Design review of an antibody Fv against a tetratricopeptide repeat protein

The target, a tetratricopeptide repeat protein from Enterobacteriaceae (possibly a single domain): CWTKGTRSVMLDTAVKDCTRAIELSEDTSGPLDSRAMVWFRLGRFEDALADLDAVLAAEPGQAASRFLRAVVLQQLRRDAEAASELKIARRITPSV

The starting Fv: VH: EVQLVQSGAEVKKPGESLRISCKGSGYTFTSAMIEWVRQMPGKGLEWMGDIYTGNSETTYSPSFQGHVTISADKSISTAYLQWSSLKASDTAMYYCARLAYEESQQENYWGQGTLVTVSS VL: DIVMTQTPLSLPVTPGEPASISCKSSQSLSLSPGQGPFLTWYLQKPGQSPQLLIYWASKRASGVPDRFSGSGSGTDFTLKISRVEAEDVGVYYCQNLLQDPLTFGQGTKLEIK

Backbone model:
Amino acid sequence: CWTKGTRSVMLDTAVKDCTRAIELSEDTSGPLDSRAMVWFRLGRFEDALADLDAVLAAEPGQAASRFLRAVVLQQLRRDAEAASELKIARRITPSV
Amino acid sequence: EVQLVQSGAEVKKPGESLRISCKGSGYTFTSAMIEWVRQMPGKGLEWMGDIYTGNSETTYSPSFQGHVTISADKSISTAYLQWSSLKASDTAMYYCARLAYEESQQENYWGQGTLVTVSS
Amino acid sequence: DIVMTQTPLSLPVTPGEPASISCKSSQSLSLSPGQGPFLTWYLQKPGQSPQLLIYWASKRASGVPDRFSGSGSGTDFTLKISRVEAEDVGVYYCQNLLQDPLTFGQGTKLEIK
């Protein structure tokens, strides 16, 4: 579903593919992160936020998902929350 | 191993300038937040601000905005805290630290502290 | 600014007895359900840098004995020591790690009486 999510003309299909992958998976973090990106590109910011909340509840150390969440929050004009998210993401140390 | 090593103790007079340093090792310096913390004699810990070494973006606690400058030099893996004009009230221990939030990293890293004494 | 309030500020304890320290924040330290609490506990032993004890309100840092435990959510947090030892002497701090400024509590000085 990631490949479809990077092409705007296929975004509705990408959402359906990501949703199906979520339903079939024990570990839903990858598909949820991909669906959040598709929601973001569609301008569906509350839907993107909900998917990112689910990712980060399961995997709080996912810095990339926190960065996207900060961008989504900025689009929703929730600037203080976005600033917190960005600072938390920057404090997460990458694996060596 | 990850280490933060700070410059040595300083004895200064009011009005003098000072820059203290915090050198990081044992990790990649270029994508880290370095935090600065003050502890006045006999007092608690106070967060002063930080720097993201990836782009040198700084944030200051409102209590310290305009009073200190935080900077970094990536080429030598070093963060700095500096004053252009010290006051007696700047007498304190200053720590640099890296704070960690994620479950796979169960340690903070603190420098050993730099004692700054400002007296007439 | 998030205000962090610790009680008590002074805690004399008989060796072998339990100790409990309260930390209250002026607002929730969670970003959303399941995201947080972004609260950290430190011990600063005499003459030393602070050392991490507990992160995420309840998770013990590497090398921290299991007699230390943290609990709480929302705005109310507790650090407990099940059986105090002489090496536990020092000042305990809680810290907000949710948003800037990353404020500390006032500190709780634990002493053996």

Binder residues are marked heavy or light and numbered sequentially along each chain; unmarked residues are the target's. The site was mostly helical. Acidic binder side chains met a basic cluster of Lys87, Arg90 and Arg91, while the light chain also reached Leu56, Pro60, Arg66 and Ile88. Every structure and outcome here was computed, and none was measured.

The starting design was the first baseline, the best design so far against which a step was judged. Introducing heavy T59I into CDR-H2 decreased predicted affinity. The threonine had hydrogen-bonded to Lys87, which an isoleucine side chain cannot do. That loss was a plausible cause, though the variant could not be placed reliably on the target.

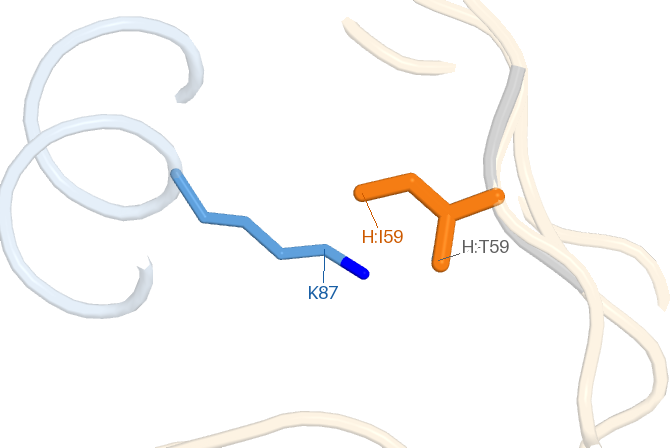
Heavy T59I beside Lys87, with the old side chain gray, the new one orange and the target blue. The close-ups each come from a single predicted structure, whose polar contacts are dashed; a bond that most other predictions lack is treated as absent in the text.

The bottom line on heavy E102D, in CDR-H3, was essentially unaffected binding in the model. Glutamate had grazed Gly61 and Thr93, whereas the shorter aspartate lay against Pro60 and Gly61 and hydrogen-bonded to the Gly61 backbone. The added contacts brought no clear benefit, and the baseline stood.

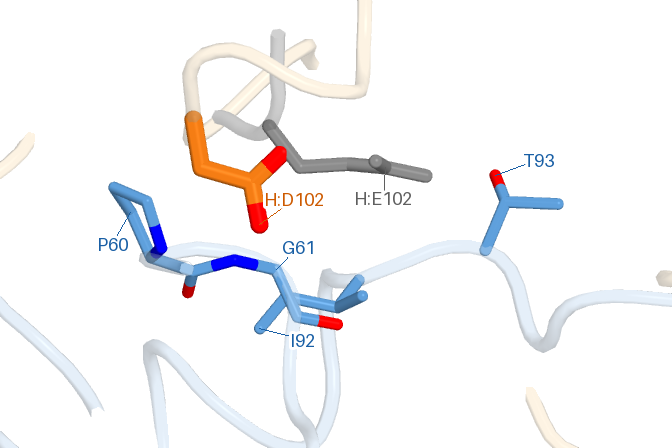
Heavy E102D with Pro60, Gly61, Ile92 and Thr93.

Put simply, heavy E103D was predicted to leave the binder sticking much as before. This neighbouring position went from having no stable partner to brushing Gly61, with its charge unchanged. The replacement was not kept.

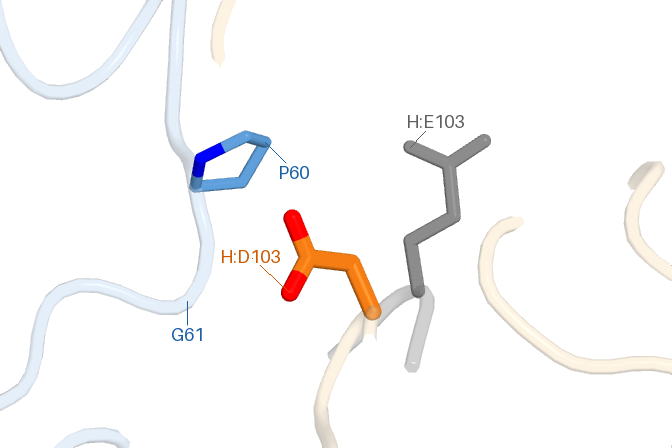
Heavy E103D near Pro60 and Gly61.

On the next prediction, light F38M made binding little different. Methionine rested against Ile88 as the CDR-L1 phenylalanine had, suggesting that this contact did not need a ring. The baseline stayed.

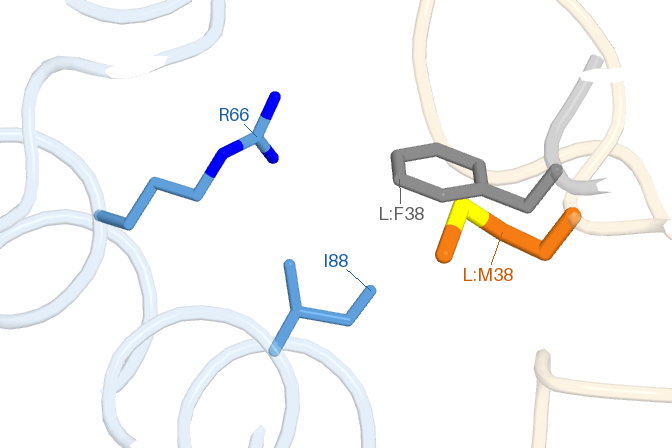
Light F38M with Arg66 and Ile88.

Introducing light F38V also left predicted affinity about the same and was set aside. Even the small valine reached Ile88, so hydrophobic bulk seemed to matter little there.

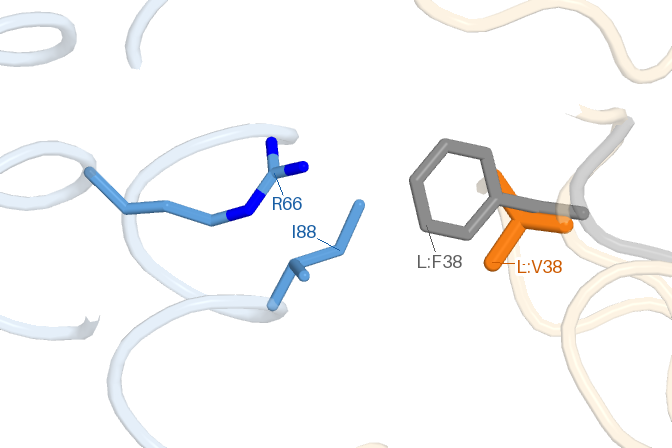
Light F38V with Arg66 and Ile88.

For light F38E, the computed verdict was improved binding, and it became the baseline. Glutamate kept the Ile88 contact and added salt bridges to Arg66 and Arg91, so charge was probably what the hydrophobic residues had lacked. Arg91 also gained packing and a backbone hydrogen bond from light Leu97 while losing its bridges to heavy Glu35 and heavy Asp50. Heavy Arg98 lost its bond to Thr93.

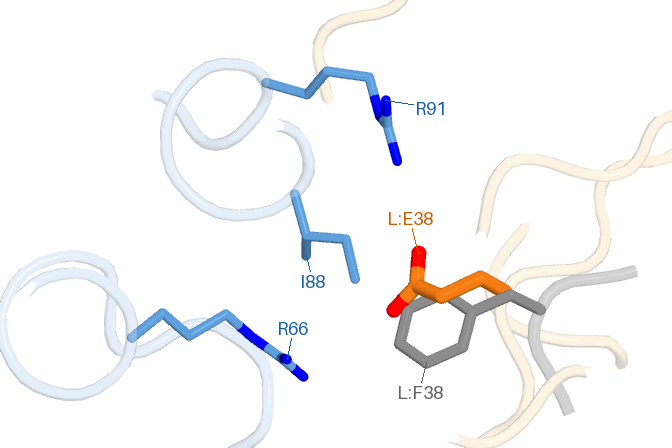
Light F38E with Arg66, Ile88 and Arg91.

With heavy Y52E and light L31E together, the binder was expected to stick about as tightly as the baseline. In CDR-H2, heavy Glu52 turned a packing contact with Arg90 into a salt bridge. In CDR-L1, light Glu31 gave up the leucine's contact with Glu85 and sat near the like-charged Glu81. Attraction and repulsion may have cancelled, although the pose also shifted. Neither was kept.

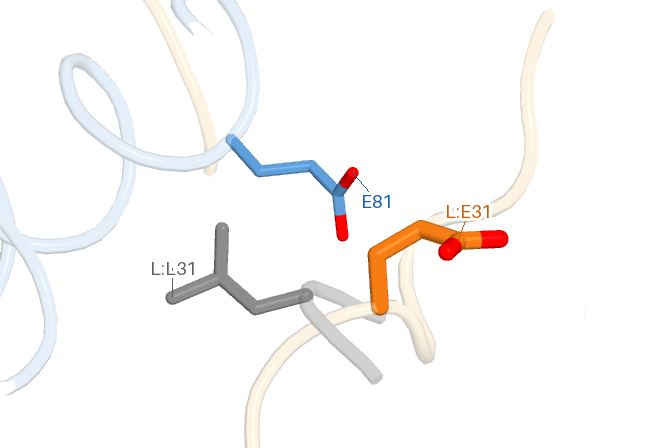
Light L31E near Glu81, with the old binder laid onto the new pose.

As modelled, light Q35H with light L98A made binding weaker, and both were dropped. Light His35 traded contact with Leu56 for a hydrogen bond to Arg66, while light Ala98 in CDR-L3 preserved the backbone bond to Ser84. Arg91 returned from light Leu97 to the heavy-chain acids, and light Leu31 left Glu85. The step could not show which replacement was responsible.

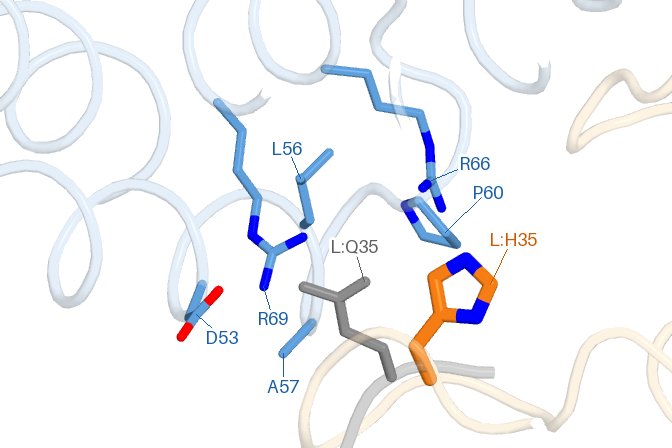
Light Q35H among Asp53, Leu56, Arg66 and Arg69.

Introducing light Q35H with light G36P left predicted affinity roughly unchanged. The histidine lay against Asp53, Leu56 and Ala57 and bonded to the Asp53 backbone, and the proline reached Pro60 where glycine had made no lasting contact. The richer contacts did not explain the flat result, and the baseline remained.

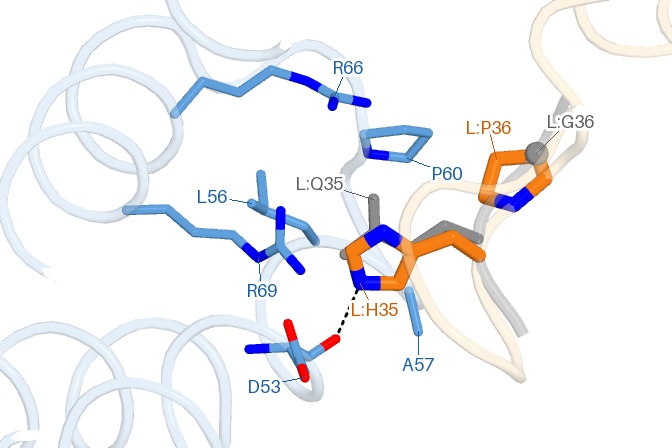
Light Q35H and light G36P with Asp53, Leu56, Ala57 and Pro60.

The bottom line on heavy A100V was poorer predicted binding, so alanine stayed. Both residues only skimmed Arg91 and Thr93, but Arg91 again left light Leu97 for the heavy-chain acids. The branched valine may have disturbed how CDR-H3 sat around that arginine.

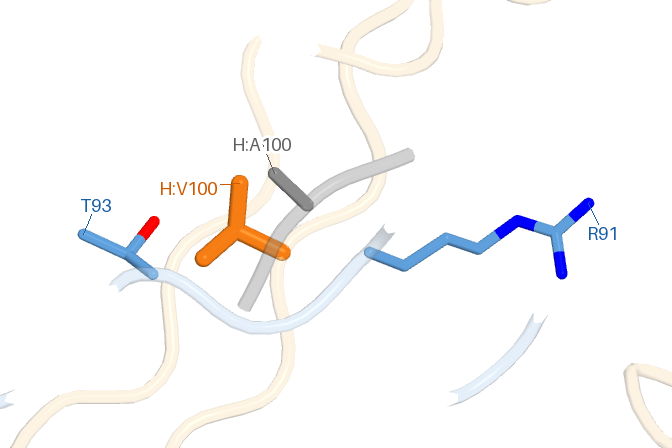
Heavy A100V near Arg91 and Thr93.

Put simply, heavy Y52L with light L31F was predicted to make the binder stick far less tightly, and the pair was discarded. The original residues had leaned on Arg90 and Glu85 respectively. No trustworthy pose emerged for the variant, so contacts could not explain the drop or assign it to either replacement.

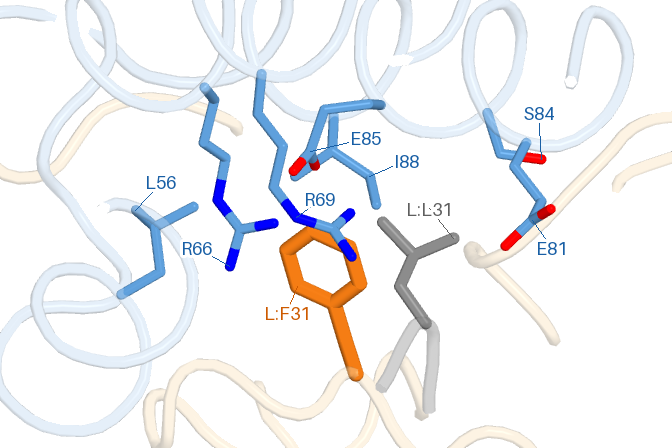
Light L31F near Glu81, Ser84, Glu85 and Ile88, with the variant laid onto the earlier design's pose.

By prediction, heavy Q106L with light Q35H made binding stronger, and both joined the baseline. Heavy Leu106 in CDR-H3 just reached Ile92, where glutamine had had no steady partner. Light His35 kept the Leu56 contact and added Arg69. Elsewhere, heavy Tyr27 and heavy Thr28 engaged Ser95 and heavy Leu99 met Arg91, which lost a backbone bond to heavy Tyr101 and its packing with light Leu97. The gain may have come from this wider rearrangement, and neither replacement was tested alone.

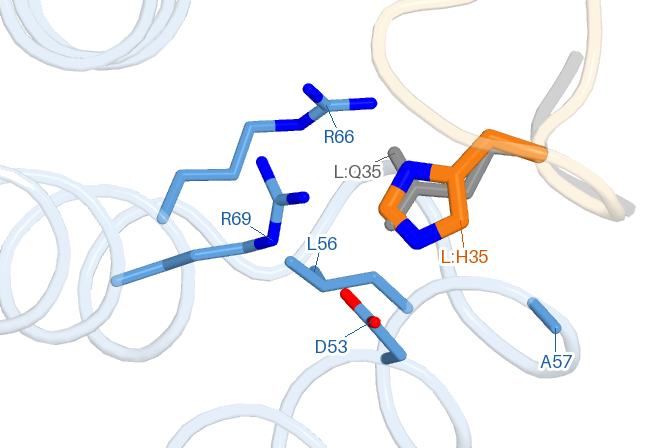
Light Q35H with Asp53, Leu56, Arg66 and Arg69.

Introducing heavy A100P with light L31T decreased predicted affinity, and neither was retained. Proline lost the alanine's faint contacts with Arg91, Ile92, Thr93 and Ser95. Threonine merely brushed Ile88, whereas leucine had covered Glu81 and Glu85. The pose shifted, and although heavy Tyr101 found new partners, CDR-H1 let go of Ser95. A constrained backbone, lost leucine packing or both could have been the cause.

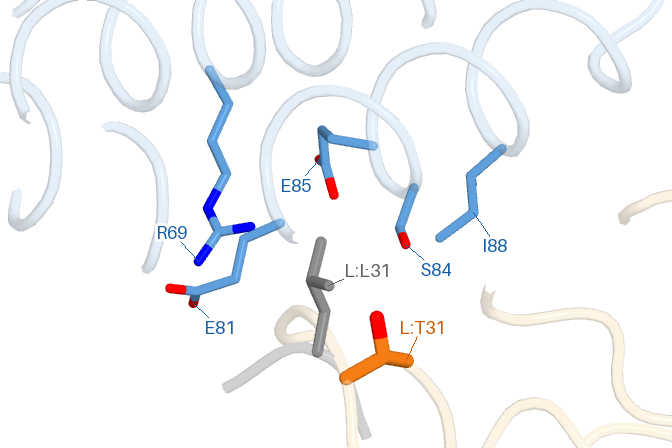
Light L31T with Glu81, Glu85 and Ile88.

The verdict on heavy E102D, tried on this newer baseline, was poorer modelled binding. By now the glutamate lay against Pro94 and Ser95 and bonded to both the side chain and backbone of Ser95. Aspartate lost Pro94 and the backbone bond. Length, apparently unimportant while the glutamate was loosely engaged, seemed to matter once it had a partner to reach. Glutamate stayed.

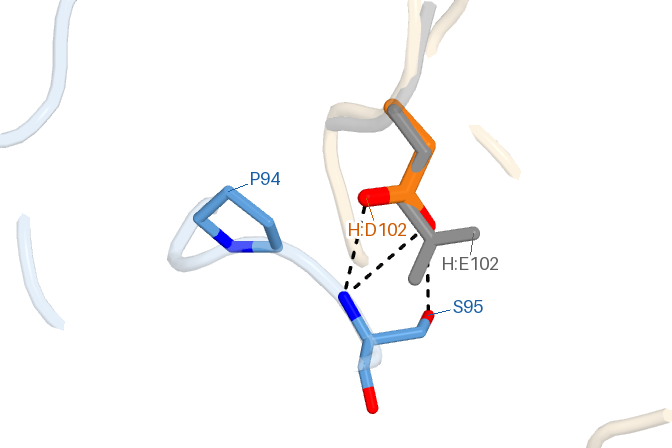
Heavy E102D with Pro94 and Ser95.

With heavy S104G and light G36P, the binder was expected to stick more tightly, and both were carried forward. Heavy position 104 made no stable target contact either way, while light Pro36 settled against Ala57 and Pro60. Arg91 gained salt bridges to heavy Asp50 and light Asp100 but lost its bond to light Leu97. The proline's packing plausibly helped, but it had also appeared in a neutral pair, so glycine's freedom in CDR-H3 or the changed surroundings may have contributed.

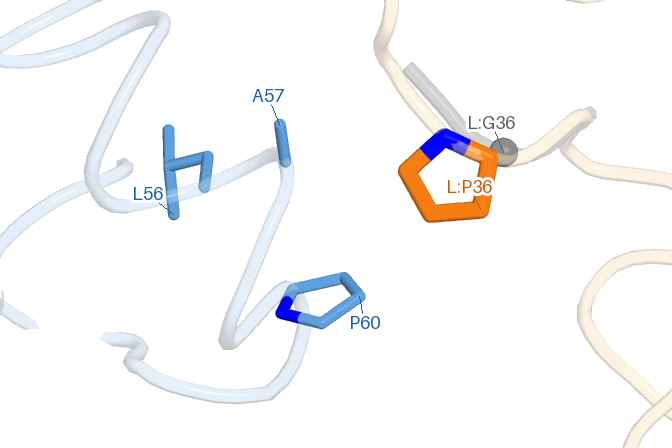
Light G36P with Leu56, Ala57 and Pro60.

On a repeat prediction, heavy E103D again made binding little different and was left out. Neither acid held a contact with the target, consistent with a position outside the interface.

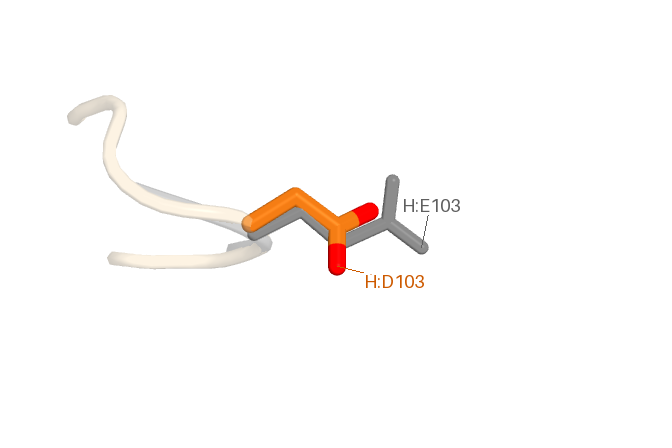
Heavy E103D, with no target residue close enough to be drawn.

Introducing light S32G increased predicted affinity, and it entered the baseline. Serine had only grazed Asp53 and Arg69, and glycine grazed just Arg69. Nearby, light Leu31 gained Ser84, and light Pro33 took over packing against Asp53 from light His35. Glycine probably acted indirectly, letting CDR-L1 settle more favorably.

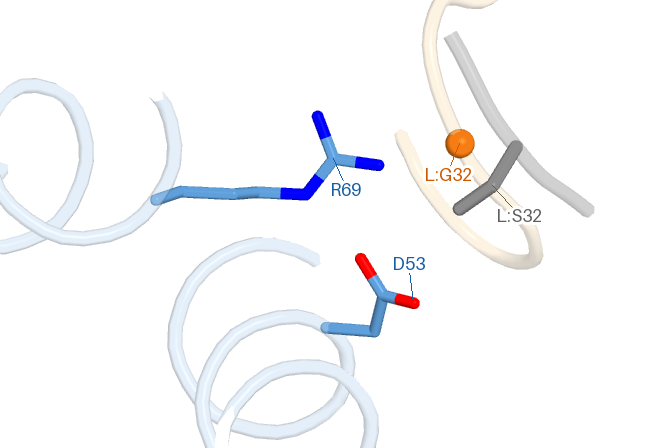
Light S32G near Asp53 and Arg69.

That baseline was the best design overall, with a confidently modelled interface and far better predicted binding than the start. It carried heavy S104G and Q106L and light S32G, Q35H, G36P and F38E.

Its sequence: VH: EVQLVQSGAEVKKPGESLRISCKGSGYTFTSAMIEWVRQMPGKGLEWMGDIYTGNSETTYSPSFQGHVTISADKSISTAYLQWSSLKASDTAMYYCARLAYEEGQLENYWGQGTLVTVSS VL: DIVMTQTPLSLPVTPGEPASISCKSSQSLSLGPGHPPELTWYLQKPGQSPQLLIYWASKRASGVPDRFSGSGSGTDFTLKISRVEAEDVGVYYCQNLLQDPLTFGQGTKLEIK

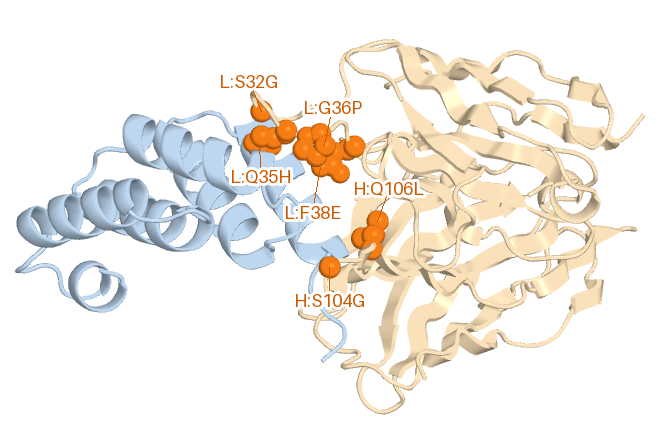
The final complex, with the target pale blue, the binder pale orange and side chains that differ from the start as orange spheres.

The predictions favored acids facing the target's basic residues: heavy Glu35, heavy Asp50 and light Asp100 around Lys87 and Arg91, heavy Glu57 at Arg90, and light Glu38 at Arg66. Only the last was tested directly, and it outdid hydrophobic residues while still covering Ile88. They also favored the reach of heavy Glu102 toward Ser95, which CDR-H1 held too, and a hydrogen-bonding threonine at heavy 59. In CDR-L1 they favored leucine at light 31 against Glu81 and Glu85, and glycine at light 32. Light His35 on Leu56 and Arg69 and light Pro36 on Pro60 were favored only alongside heavy Leu106 and heavy Gly104 respectively.

The predictions argued against isoleucine at heavy 59, enlarging heavy Ala100 to valine, and shortening heavy Glu102 once it held Ser95. Three pairs were also disfavored: light Q35H with light L98A, heavy A100P with light L31T, and above all heavy Y52L with light L31F. Extra contacts alone did not ensure better predicted binding, and a replacement's effect could change with the baseline.